# Substitutions in a minibinder against a stress-response A/B barrel protein

The target is a stress-response A/B barrel domain-containing protein from Bacillota.

Target sequence: MVKHIVLWKLKKAQSDNAAGIAASLRSRFKALLGIVDGLTAIDVGVNYNGGEYDLCLVADFTDKKAQEAYQTHPEHLKIKELVHQVICGRTSFDYEYTA

Starting binder sequence: SRKLSRRELREIMKEAYRLFYEMALEVLRVKREAGGYGSRVKNRLDRIEDKYFDKIHDLLERYKRKYGLSEDEFKELASEVFDRGLKYFKRIVN

In silico complex, binder last:
């Protein structure tokens, strides 16, 4: 199993709408379930407790190969383009685990 | 609102396909150099994608001005260009 974690910092112009942006992205990312092979769970949350980043994506994959395929999957890249328009910072962390 | 003709969309897609092709070549180069995914490959791919998203948006802004598109027409155009362009991209990188 693979955990994929992405943190986003919103552009200043977007920062007062973190909840609205998160809701839109959550709906779009959840639509990848059943489309992206090996994607088993995905969610988007708003940071409630301060710090540098405003949004978090957490996704689960069956293996590293599934996570790699997700990175360049055209349906994911459509969402990533929308994310690109609203963020000014991104960092990520991927790790393996046993369910 | 103005719907782009088939000829107008074909004109835009000709330039857009060139950018998606260039993006695909850069992605393939990174994958070949790294022998697969890992070793900071994700960060390199992110930078390539961001660069080409900017280039494609600049192209779309030029055509928005050329054809006098409203914001809603521009969003529809961008959606169509990325839909078609990313399918083309996927065929090249796979």
């Amino acid at each position: 199993m693979v955990k994929h974690i992405v943190l986003w910092k919103l552009k200043k112009a977007q920062s007062d709408n973190a909840a609205g942006i998160a809701a839109s992205l959550r709906s779009r990312f959840k639509a990848l379930l059943g489309i992206v092979d090996g994607l088993t769970a995905i969610d988007v949350g708003v940071n409630y407790n301060g710090g540098e980043y405003d949004l978090c994506l957490v996704a689960d994959f069956t293996d590293k190969k599934a996570q790699e395929a997700y990175q360049t999957h055209p349906e994911h890249l459509k969402i990533k383009e929308l994310v690109h328009q609203v963020i000014c910072g991104r960092t990520s962390f991927d790790y393996e685990y046993t369910a | 609102s103005r719907k782009l003709s088939r000829r107008e969309l074909r004109e835009i897609m000709k330039e857009a396909y060139r950018l998606f092709y260039e993006m695909a070549l850069e992605v393939l180069r990174v994958k070949r150099e790294a022998g697969g995914y890992g070793s900071r490959v994700k960060n390199r791919l992110d930078r390539i994608e961001d660069k080409y998203f900017d280039k494609i948006h600049d192209l779309l802004e030029r055509y928005k001005r050329k054809y006098g598109l409203s914001e809603d027409e521009f969003k529809e155009l961008a959606s169509e260009v990325f839909d078609r362009g990313l399918k083309y991209f996927k065929r090249i990188v796979n």

All structures and binding effects described here are computed rather than measured, and may be mistaken.

## Step 1. Lys87Tyr

Under Lys87Tyr, the predicted affinity of the binder moves upward. Lys87, on the binder's third helix, has no lasting contact with the target, whereas tyrosine packs against target Pro74 and Glu75 and hydrogen-bonds to Glu75. A ring against proline and an added polar contact probably explain the gain, even though binder Asp83 now lies near the like-charged Glu75. This variant replaces the starting design as the reference, the best design so far.

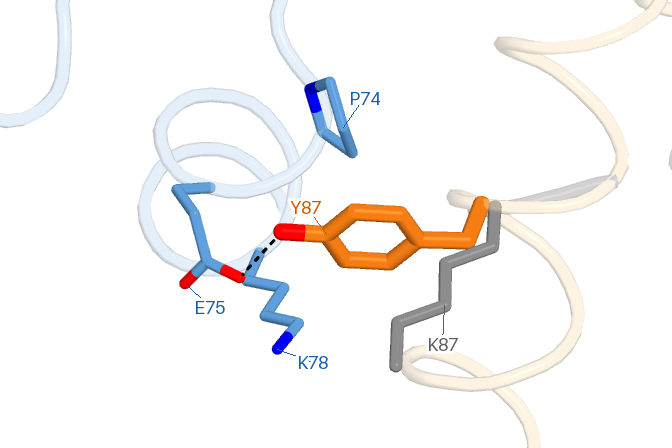
Lys87Tyr, with the old side chain in gray, the new one in orange, and target Pro74, Glu75 and Lys78 in blue. In every panel, a dashed line is a polar contact in that particular model; the text follows the consensus of the predictions, so the two can differ.

## Step 2. Tyr87Trp

Tyr87Trp is flagged in the predictions as probably looser than the reference. Tryptophan still rests on target Pro74 but loses both the packing and the hydrogen bond with Glu75. A large aromatic ring alone therefore seems insufficient, and the reference keeps Tyr87.

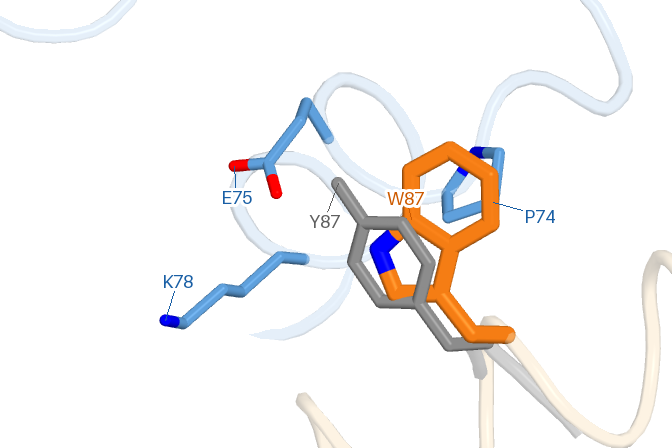
Tyr87Trp beside target Pro74, Glu75 and Lys78.

## Step 3. Glu49Leu

Applied to this binder, Glu49Leu is predicted to be neutral for binding. Glu49, on the second helix, lies against target Leu77 and Lys80 and forms a salt bridge with the lysine. Leucine keeps the packing without the charge pair, so the salt bridge is either dispensable or offset by a more hydrophobic contact. The substitution is not carried forward.

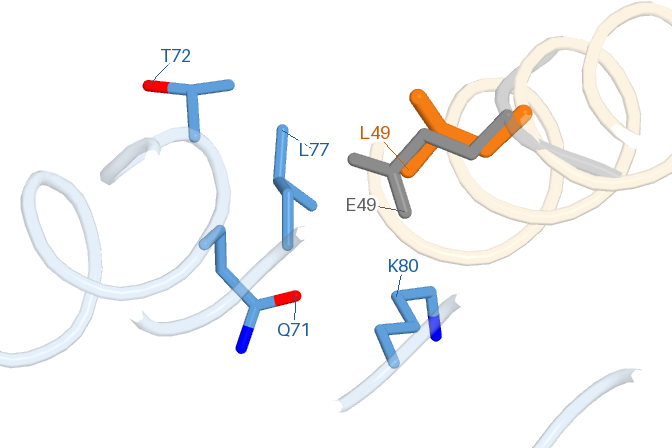
Glu49Leu among target Gln71, Thr72, Leu77 and Lys80.

## Step 4. Glu49Phe

Glu49Phe in the binder is expected to raise affinity for the target. Like leucine, phenylalanine gives up the salt bridge and packs against target Leu77 and Lys80, so the partners alone do not explain the difference. The broader ring may cover Leu77 and the aliphatic part of Lys80 more fully. Phe49 joins Tyr87 in the reference.

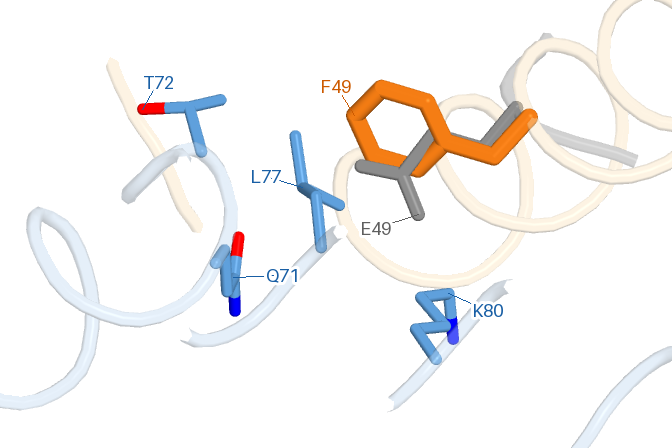
Glu49Phe among target Gln71, Thr72, Leu77 and Lys80.

## Step 5. Phe53His

The modelled interface after Phe53His is plausibly far less stable. Phe53, one turn along the second helix from Phe49, lies across target Lys80, Glu81 and His84. The variant cannot be placed reliably on the target, so its contacts are unknown. The smaller, more polar ring presumably fails to replace that packing, and Phe53 stays.

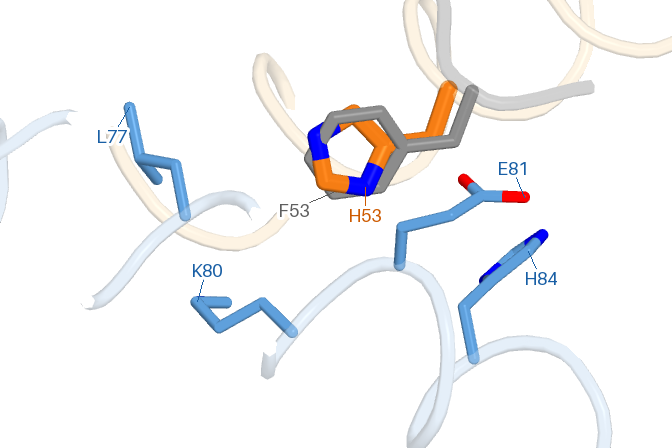
Phe53His with target Leu77, Lys80, Glu81 and His84.

## Step 6. Asp46Asn

Under Asp46Asn, the computed affinity does not move appreciably. Asp46, on the second helix, forms a salt bridge with target Lys80, and asparagine makes a hydrogen bond to the same residue. A neutral polar partner appears to serve the lysine about as well as a charged one. The reference is unchanged.

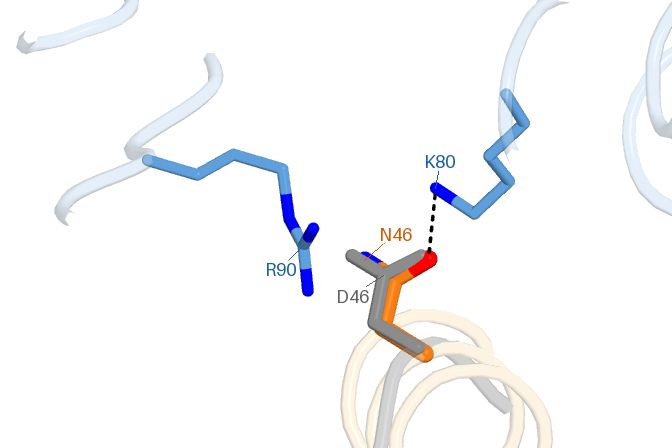
Asp46Asn near target Lys80 and Arg90.

## Step 7. Phe89Ser

The prediction for Phe89Ser is probably indistinguishable from that for the reference. Phe89, on the third helix, packs against target Thr72 and Leu77, while serine makes no persistent contact. This packing apparently adds little, perhaps because binder Phe49 and Leu86 also cover Leu77. Phe89 is retained.

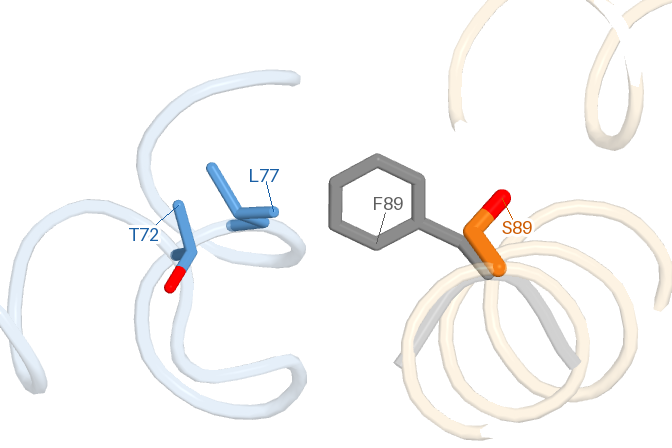
Phe89Ser with target Thr72 and Leu77.

## Step 8. Val27Lys

Applied to the first helix, Val27Lys is predicted to be strongly detrimental to binding. Val27 only grazes target Thr72, and lysine finds no stable partner, but the binder shifts on the target. Binder Lys42 loses its packing with target Gln71 and its hydrogen bond to Ser92. Binder Asp50 loses its hydrogen bond to target His84 and gains a salt bridge with Lys80. The cost thus seems indirect, possibly because a long, charged side chain fits poorly in the space valine occupies. The substitution is dropped.

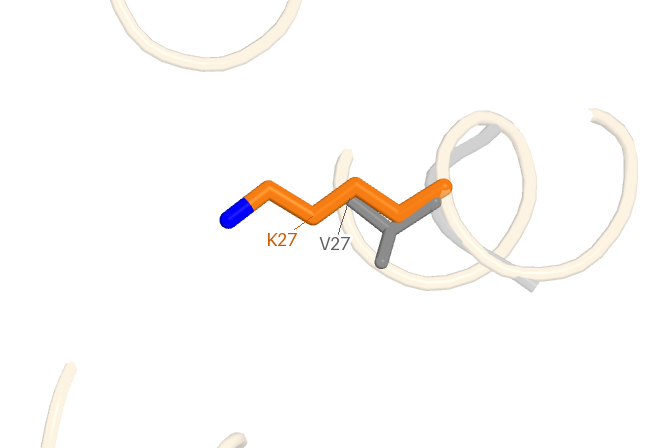
Val27Lys, with the previous binder superimposed on the new pose and no target residue near enough to draw.

## Step 9. Phe82Lys

Phe82Lys in the binder is expected to lower affinity sharply. Phe82, on the third helix, rests against target Glu81. Although lysine could in principle pair with that glutamate, no dependable bound arrangement emerges. One possible reason is that the charge is poorly accommodated near target Leu77 and Lys78. The reference keeps Phe82.

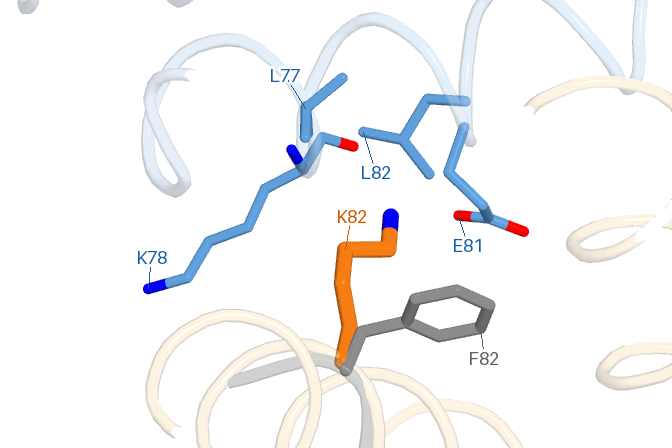
Phe82Lys, overlaid on the earlier design's pose, with target Leu77, Lys78, Glu81 and Leu82.

## Step 10. Phe53Arg

After Phe53Arg, the predicted interface is plausibly much less stable. The substitution removes the ring that spans target Lys80, Glu81 and His84, and the variant's position is too uncertain to assign contacts. A flexible, charged chain probably cannot reproduce the ring's packing, and nearby target Lys80 and Arg90 may repel it. Arginine is not adopted.

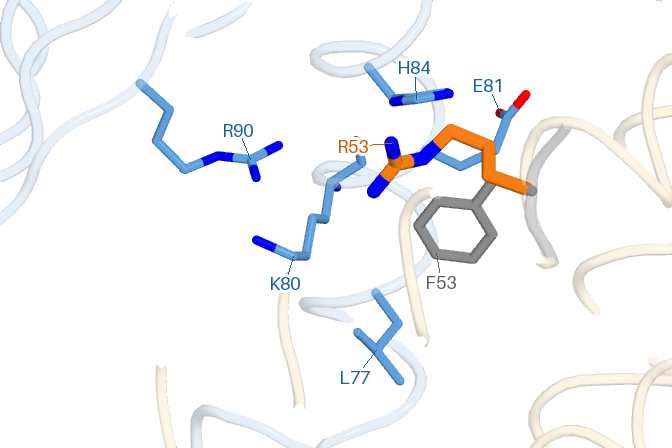
Phe53Arg, overlaid on the earlier design's pose, with target Leu77, Lys80, Glu81, His84 and Arg90.

## Step 11. Tyr37Gln

Under Tyr37Gln, predicted affinity stays about where it is. Tyr37 sits in a binder loop and leans on target Glu68, whereas glutamine has no consistent contact. The loop contact appears to contribute little, and the reference stands.

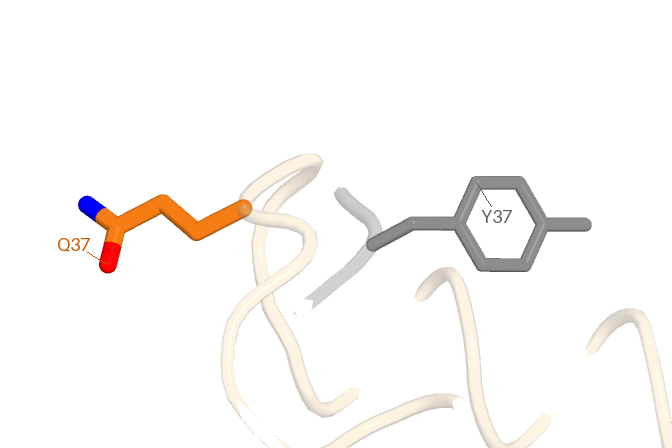
Tyr37Gln, with the previous binder superimposed on the new pose and no target residue within drawing range.

## Step 12. Leu45Gln

Leu45Gln is computed to be probably indistinguishable from the reference. At this second-helix position, both side chains merely brush target Gln71 and Thr72. Binder Lys42 loses its salt bridge with target Asp94 at no evident cost, which suggests that this pair is not essential. Leu45 remains.

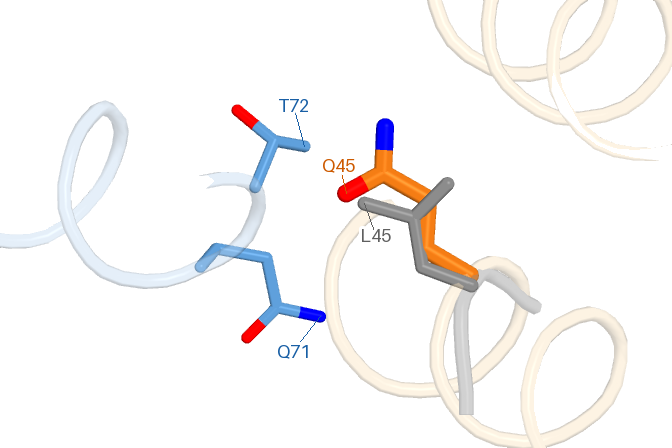
Leu45Gln beside target Gln71 and Thr72.

## Step 13. Phe82Asn

Applied to this binder, Phe82Asn is predicted to be neutral for binding. The ring's packing against target Glu81 dwindles to a marginal contact with asparagine. Since the ring can be spared, the large penalty in step 9 more likely reflects the charge or length of lysine than the loss of phenylalanine. The reference is unchanged.

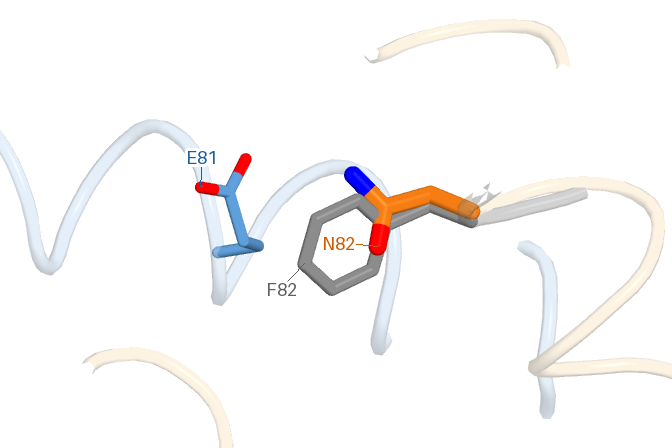
Phe82Asn next to target Glu81.

## Step 14. Asp50Asn

Asp50Asn in the binder is expected to leave affinity intact. On the second helix, asparagine preserves the aspartate's packing and hydrogen bond with target His84 but gives up the salt bridge with Arg90. Binder Lys42 also ceases to pack against target Gln71. The charge at position 50 seems unnecessary while the His84 contacts persist, and Asp50 is kept.

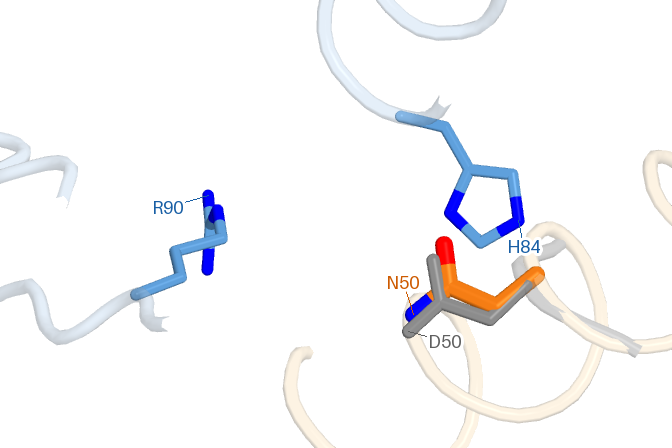
Asp50Asn with target His84 and Arg90.

## Step 15. Tyr87Lys

The modelled interface after Tyr87Lys is plausibly less stable. Restoring the starting residue removes the packing against target Pro74 and Glu75, along with the hydrogen bond to Glu75. This mirrors step 1 and indicates that tyrosine still contributes with binder Phe49 present. Tyr87 stays.

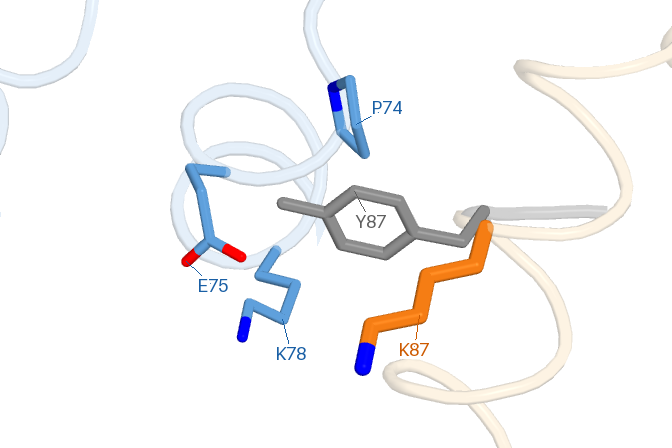
Tyr87Lys beside target Pro74, Glu75 and Lys78.

## Step 16. Asp46Leu

Under Asp46Leu, the predicted affinity moves downward. Leucine trades the salt bridge with target Lys80 for packing against Arg90. Binder Asp50 also loses its salt bridge with that arginine, and binder Lys42 its contact with target Gln71. Both of those secondary losses are tolerated in step 14, so the likelier cause is a nonpolar group that leaves Lys80 without its polar partner. Asp46 is retained.

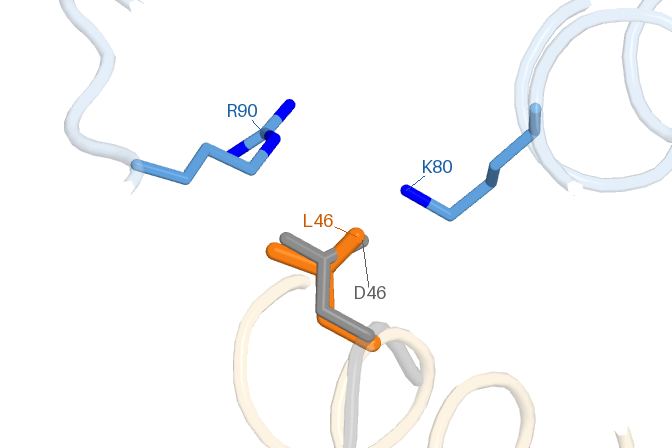
Asp46Leu near target Lys80 and Arg90.

## Step 17. Phe53Asn

Phe53Asn is flagged in the predictions as probably far looser than the reference. Asparagine still meets target Glu81 and His84 but no longer reaches Lys80, and binder Lys42 loses its salt bridge with target Asp94. A small amide presumably buries much less surface than the phenyl ring, even where it touches the same residues. The substitution is discarded.

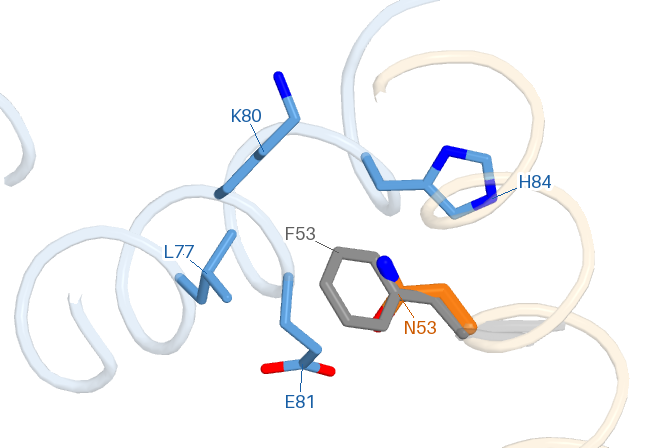
Phe53Asn with target Leu77, Lys80, Glu81 and His84.

## Step 18. Phe53Asp

Applied to this binder, Phe53Asp is predicted to be detrimental to binding. Aspartate packs only against target Glu81, losing Lys80 and His84, which again points to a need for the large nonpolar ring. The contacts do not explain why the penalty is milder than with histidine, arginine or asparagine. The reference keeps Phe53.

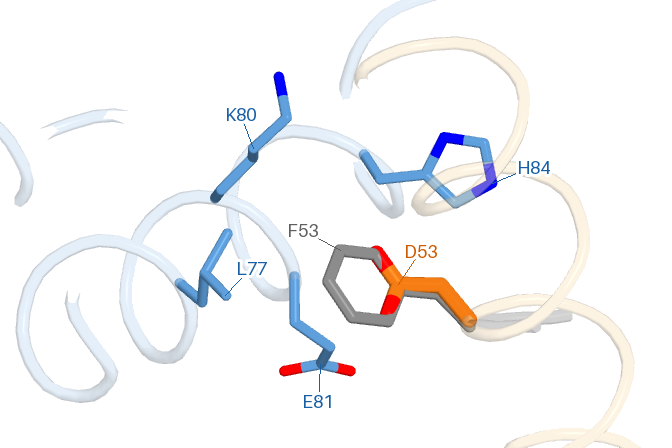
Phe53Asp with target Leu77, Lys80, Glu81 and His84.

## Final design

The best design is the reference established in step 4, which carries Lys87Tyr and Glu49Phe. It is predicted to bind far better than the starting binder, and its interface is modelled with confidence.

Final binder sequence: SRKLSRRELREIMKEAYRLFYEMALEVLRVKREAGGYGSRVKNRLDRIFDKYFDKIHDLLERYKRKYGLSEDEFKELASEVFDRGLYYFKRIVN

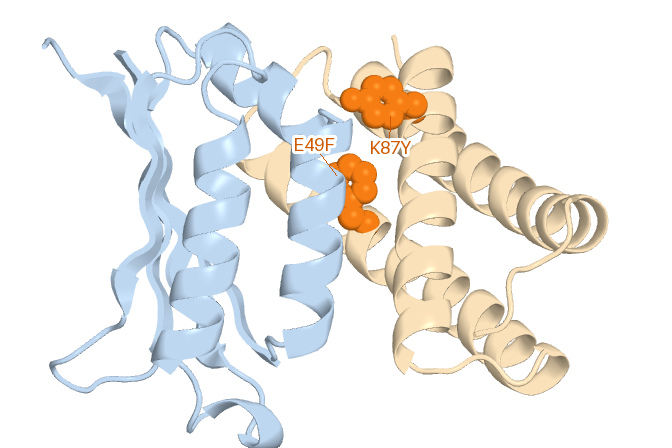
The whole final complex, with the target in pale blue, the binder in pale orange, and the Glu49Phe and Lys87Tyr side chains as orange spheres.

## What the target wants from a binder

The predictions favor aromatic side chains laid along the target's helical surface from Pro74 to His84. Binder position 53 needs phenylalanine, among the residues tried, to span target Lys80, Glu81 and His84. Position 49 does better with phenylalanine against target Leu77 and Lys80 than with glutamate or leucine. Position 87 prefers tyrosine, which combines packing against target Pro74 with a hydrogen bond to Glu75 that neither tryptophan nor lysine supplies.

Beside these rings, polarity appears to matter more than charge. Binder position 46 accepts aspartate or asparagine facing target Lys80, and position 50 accepts either facing target His84. Binder Tyr37, Leu45, Phe82 and Phe89 each tolerate the neutral polar replacement tried, although these substitutions are assessed only singly and none improves predicted binding.

The predictions disfavor polar or charged residues at binder position 53, leucine at position 46, and lysine at positions 27 and 82. Position 27 is best left as valine: it hardly contacts the target, yet lysine there shifts the whole binder in the model.